Scientist: How does a nanobody grip a site where greasy helical side chains sit among acidic ones, beside a loop offering aromatic rings and polar backbone? The target is a putative Fis-like DNA-binding protein from a Gammaproteobacteria bacterium.

Target sequence: MTANQGVDKARRAAHLSGQPATTNGSRTLRELTGEAVRDYCRTLDGHWPTGLYDMVVTEVESALLESVMDYAGGNQTRAARMLGIDRGTLRTKLRRHSL

Starting nanobody: QVQLVETGGGSVQAGDSLTLSCAASERISSDGSLGWYRQVPGKEREPVAALDLKSGITNYADSVEGRFTISRDNAKNTMYLRMSSLKPEDTAVYYCAAVEPHRGLKASLYWGQGTQVTVSS

Colleague: It must match both shape and polarity. Every structure and outcome here is computed, with no binding measured. Numbering runs sequentially along each chain, not by antibody convention. Each design mutates the incumbent, the best binder so far.

Scientist: Characterise the effect of serine in place of Asp52 and methionine in place of Ala97.

Colleague: Predicted binding suffers. In CDR2, serine still touches target Thr50 but loses aspartate's hydrogen bond, while Met97 in CDR3 presses against target His47, which alanine only grazes. Either mutation could be responsible.

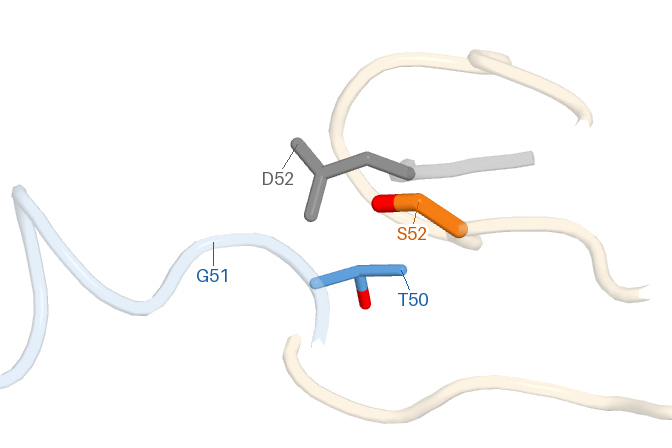
Serine in place of Asp52 near target Thr50 and Gly51, with the old side chain gray, the new orange and target residues blue. Throughout, dashed lines are the polar contacts of just the one model drawn; the text follows the consensus of the predictions, so the two can differ.

Scientist: Does phenylalanine in place of Ala50, with methionine in place of Pro101, improve binding?

Colleague: No, predicted binding is far worse. Ala50 normally meets target Trp48, and Pro101 target Met55. Phenylalanine may crowd the tryptophan, but this design cannot be placed reliably, so that is conjecture.

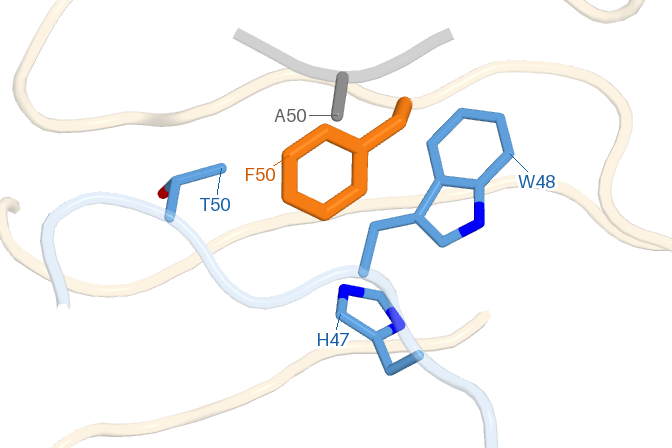
Phenylalanine in place of Ala50, with target His47, Trp48 and Thr50.

Scientist: I'm curious whether leucine in place of Ala97 and lysine in place of Arg103 hold the target more firmly.

Colleague: No, less firmly, by prediction. Lysine, like arginine, only skims target Glu59. Leucine leans on target His47, while binder Trp111 loses its hydrogen bonds to target Asp45 and His47, suggesting that bulk disturbs this loop's fit.

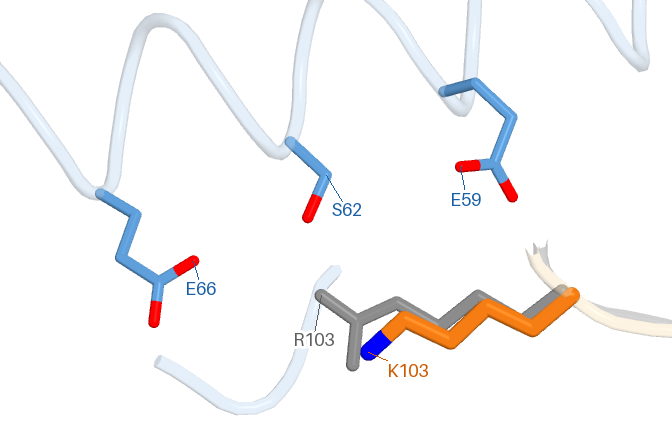
Lysine in place of Arg103, with target Glu59, Ser62 and Glu66.

Scientist: How does binding shift with isoleucine in place of both Thr58 and Val99?

Colleague: It isn't predicted to shift appreciably. Position 58 makes no lasting contact, and isoleucine meets target His47 as valine does. Binder Asp52 loses its hydrogen bond without evident net cost.

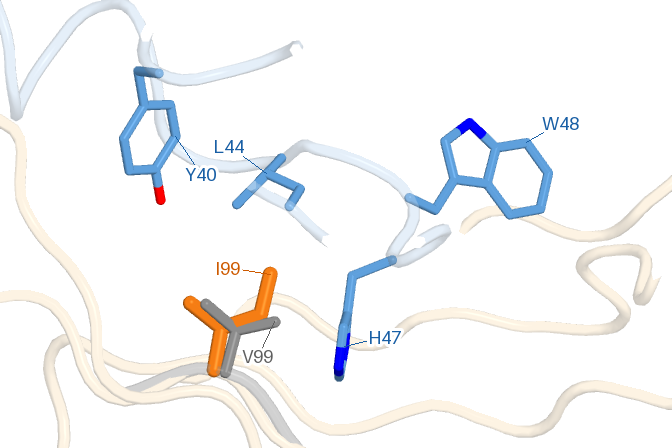
Isoleucine in place of Val99, with target Leu44 and His47.

Scientist: Characterise asparagine in place of Ser33.

Colleague: Modelled binding is essentially unaltered. Either small polar residue at this CDR1 position touches and hydrogen-bonds to target Thr50.

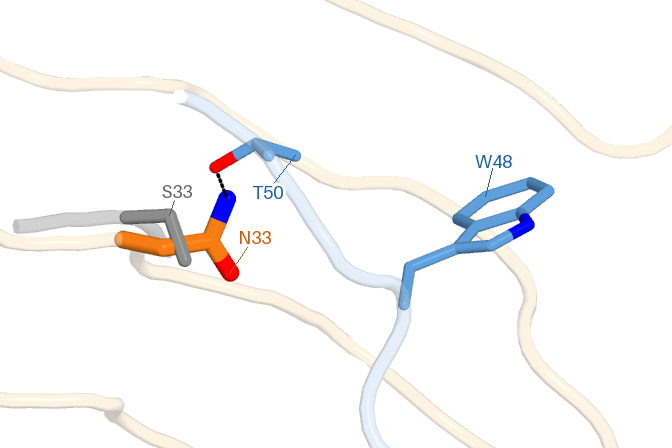
Asparagine in place of Ser33, with target Trp48 and Thr50.

Scientist: Do histidine in place of Lys54 and tyrosine in place of Gly104 help?

Colleague: No, they worsen predicted binding. Position 54 still grazes target Asp54, and the backbone at 104 still bonds to target Glu59. Binder Ser33 and Asp52 loosen their hold on target Thr50, but the cause is unclear.

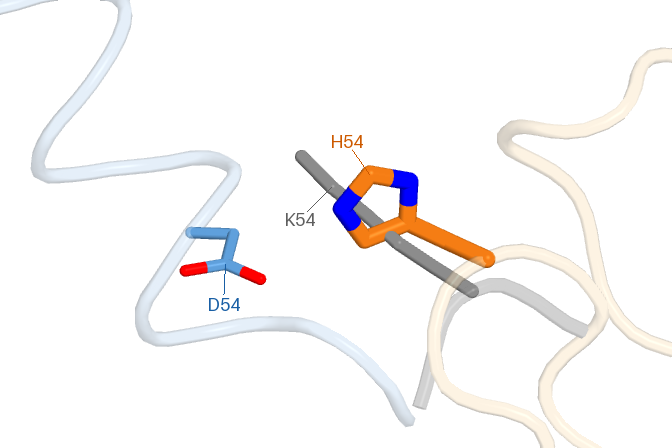
Histidine in place of Lys54, with target Asp54.

Scientist: Does arginine in place of Pro101 leave the target more firmly bound?

Colleague: Yes, more firmly in the prediction, making this the incumbent. Arginine keeps proline's contact with target Met55 and adds hydrogen bonds to target Thr50, including its backbone. Proline has no donor to offer, and the new bonds apparently outweigh packing lost at binder Ser33 and Ala50.

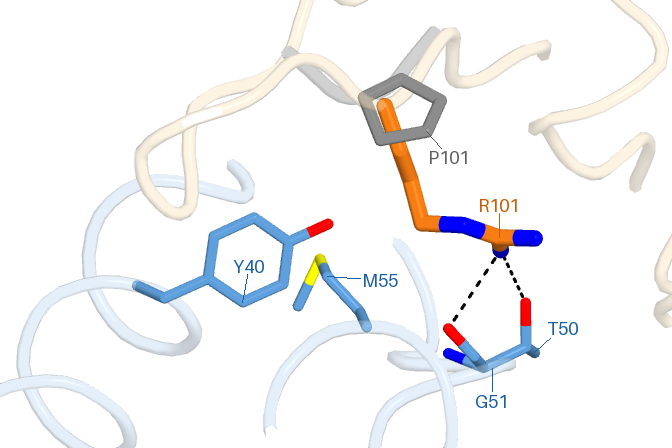
Arginine in place of Pro101, with target Thr50 and Met55.

Scientist: On that background, does isoleucine in place of Val99 shift binding?

Colleague: Computed binding stays about level. Contact with target His47 persists, and binder Ser33 picks up a hydrogen bond to target Thr50 without clear benefit.

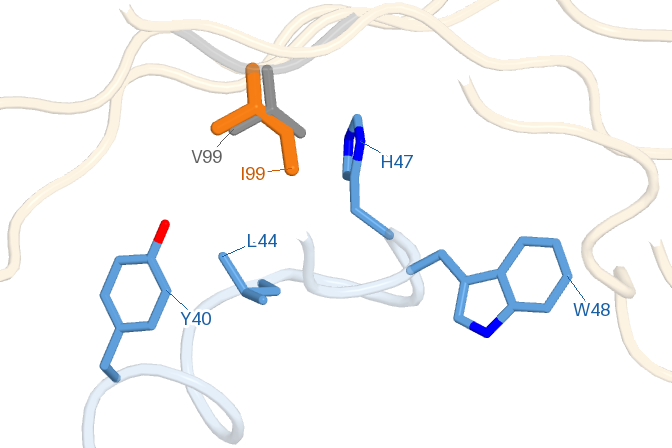
Isoleucine in place of Val99, with target His47 and Trp48.

Scientist: What is the effect of tyrosine in place of Asp52?

Colleague: Binding is expected to suffer. Tyrosine trades the hydrogen bond to target Thr50 for one to the backbone of target Trp48. Its bulk may displace CDR3, since binder Arg101 loses a bond to target Thr50 and binder Leu105 leaves target Tyr40.

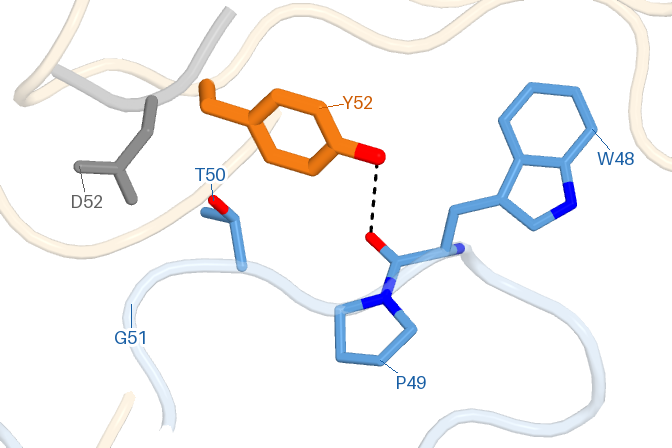
Tyrosine in place of Asp52, with target Trp48 and Thr50.

Scientist: Does glutamate in place of Asp52 improve binding?

Colleague: No, the prediction is roughly neutral. The longer acid preserves both packing and hydrogen bonding with target Thr50, so either carboxylate seems to serve.

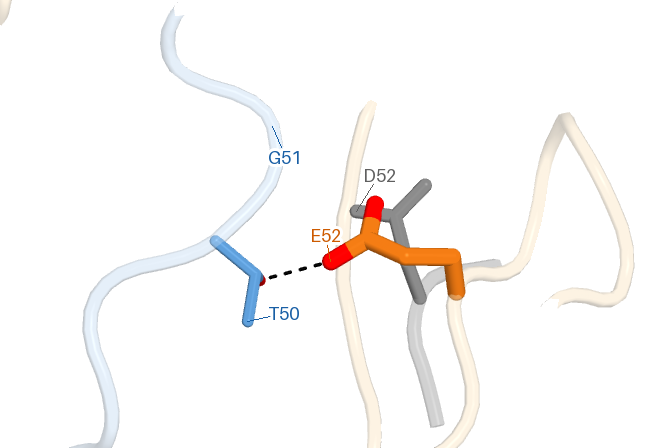
Glutamate in place of Asp52, with target Thr50 and Gly51.

Scientist: I wonder whether proline in place of Val99 and alanine in place of Leu109 tighten the grip.

Colleague: No, the modelled grip is far weaker. Proline reaches target Leu44 as well as His47, but alanine gives up leucine's contact with both. Losing that hydrophobic cover plausibly hurts, though proline could also strain CDR3.

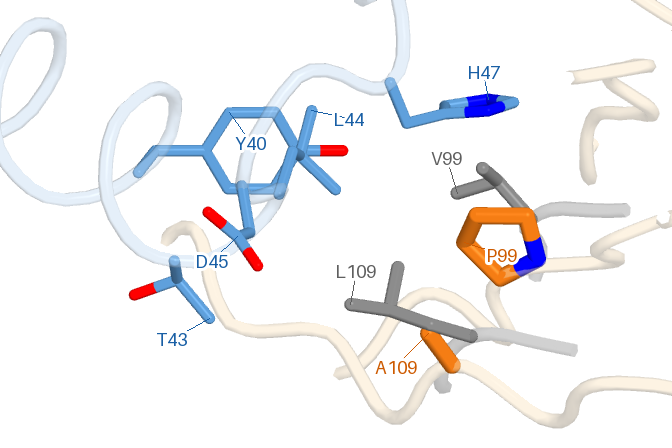
Alanine in place of Leu109 and proline in place of Val99, with target Leu44 and His47.

Scientist: Could you tell me how binding shifts with asparagine in place of Ser33 and methionine in place of Leu105?

Colleague: It shifts upward in the prediction, and both carry forward. Where serine now only brushes target Thr50, asparagine hydrogen-bonds to it and to the backbone of target Trp48. Flexible methionine keeps the target's helical patch of Ala36, Tyr40, Met55 and Val56, exchanging Glu59 for the greasier Val37. Asparagine alone is neutral on the starting background, but the credit here cannot be divided.

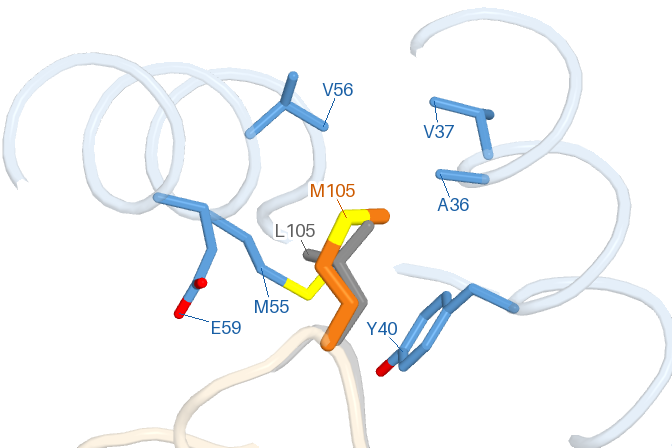
Methionine in place of Leu105, with target Ala36, Val37, Tyr40, Met55 and Val56.

Scientist: Characterise isoleucine in place of Val99 on this incumbent.

Colleague: Predicted binding is practically unchanged. Isoleucine adds target Leu44 to its His47 contact, while binder Arg101 drops a bond to target Thr50, perhaps cancelling out.

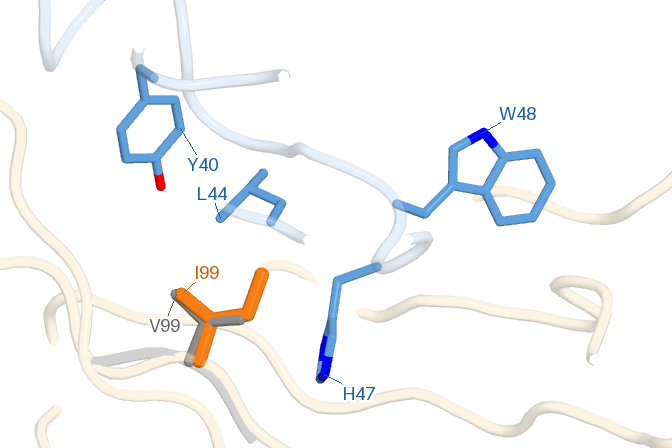
Isoleucine in place of Val99, with target Tyr40, Leu44 and His47.

Scientist: Do asparagine in place of Lys54 and glutamine in place of Arg103 improve binding?

Colleague: No, computed binding is far worse. The incumbent's Lys54 forms a salt bridge with target Asp54, which neutral asparagine cannot replace. Position 103 still skims target Glu59. Removing positive charges near these acids probably hurts, though binder Trp111 also loses its hydrogen bonds.

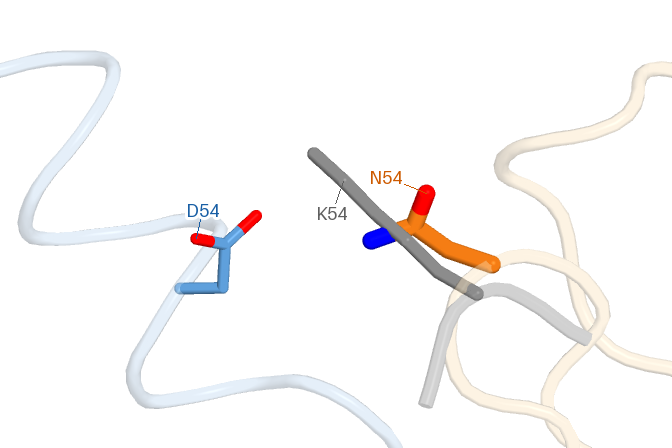
Asparagine in place of Lys54, with target Asp54.

Scientist: Is the target held more firmly with serine in place of Asp52 and phenylalanine in place of Leu109?

Colleague: No, less firmly, as modelled. Phenylalanine spreads beyond leucine's footprint onto target Tyr40, Thr43 and Asp45. However, serine lets go of target Thr50, and binder Asn33 and Ala50 lose contacts with target Trp48, which may outweigh the broader coverage.

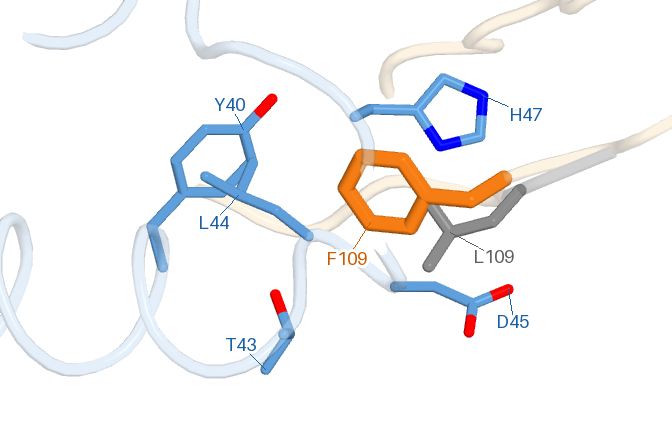
Phenylalanine in place of Leu109, with target Tyr40, Thr43, Leu44, Asp45 and His47.

Scientist: How does binding shift, if at all, with proline in place of both Ala50 and Val99?

Colleague: Sharply downward, by prediction. The original residues rest against target Trp48 and His47, respectively. Prolines might distort the supporting strands, but no trustworthy complex emerges to show it.

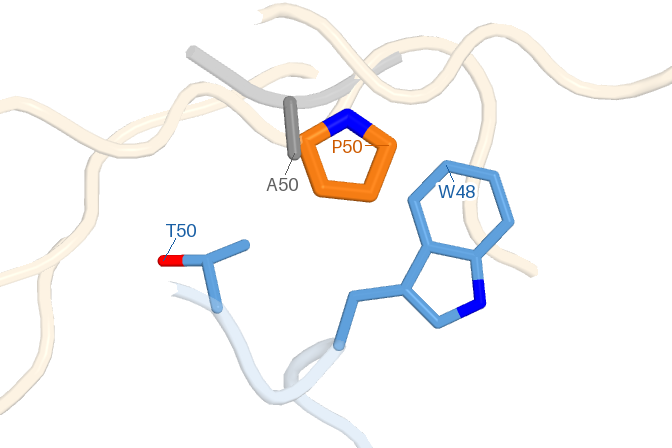
Proline in place of Ala50, laid onto the earlier design's pose, with target Trp48 and Thr50.

Scientist: Characterise proline in place of Ser29 with glycine in place of Ala97.

Colleague: Predicted binding improves, and both are kept. As before, position 29 makes no stable contact and 97 only grazes target His47. That histidine gains hydrogen bonds with the backbones of binder Ala98 and Tyr110, while losing its bond to binder Trp111 and contact with Leu109. Glycine may give the ring room to resettle, though proline could contribute.

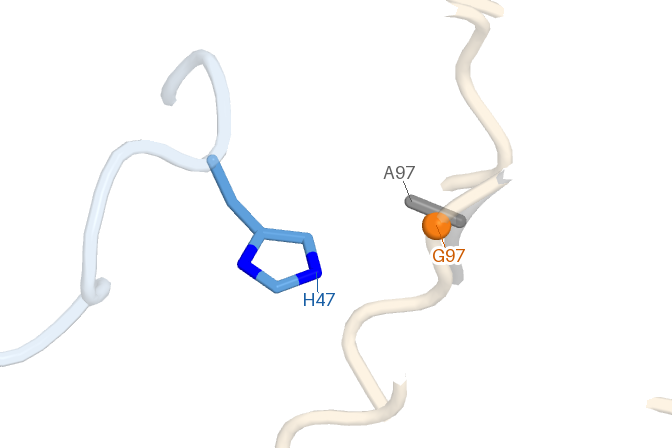
Glycine in place of Ala97, with target His47.

Scientist: Which design is best overall?

Colleague: That one, predicted to bind far better than the start. It carries Pro29, Asn33, Gly97, Arg101 and Met105: QVQLVETGGGSVQAGDSLTLSCAASERIPSDGNLGWYRQVPGKEREPVAALDLKSGITNYADSVEGRFTISRDNAKNTMYLRMSSLKPEDTAVYYCGAVERHRGMKASLYWGQGTQVTVSS

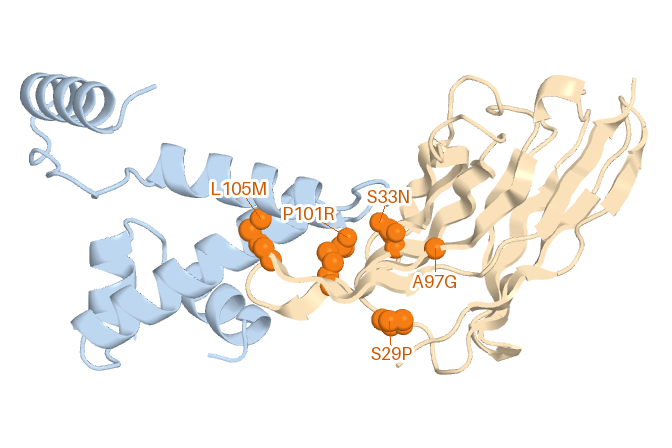
The whole final complex, target pale blue and binder pale orange, with side chains that differ from the start as orange spheres.

Scientist: What does this target want from a binder?

Colleague: The predictions favour polar partners for target Thr50: the binder's Asn33, Arg101 and an acid at 52. They also favour keeping binder Lys54 opposite target Asp54. Hydrophobic side chains suit the helices, with binder Met105 in the patch around target Tyr40, and binder Leu109 against target Leu44. The target's His47 and Trp48 are cradled by framework Tyr37, Pro47 and Trp111, along with binder Ala50 and valine or isoleucine at 99.

The predictions discourage tyrosine or serine at binder position 52, bulk at 50 or 97, proline at 50 or 99, trimming Leu109, and removing the positive charges at 54 and 103. Except for tyrosine at 52, those warnings come from paired mutations, so individual blame remains uncertain.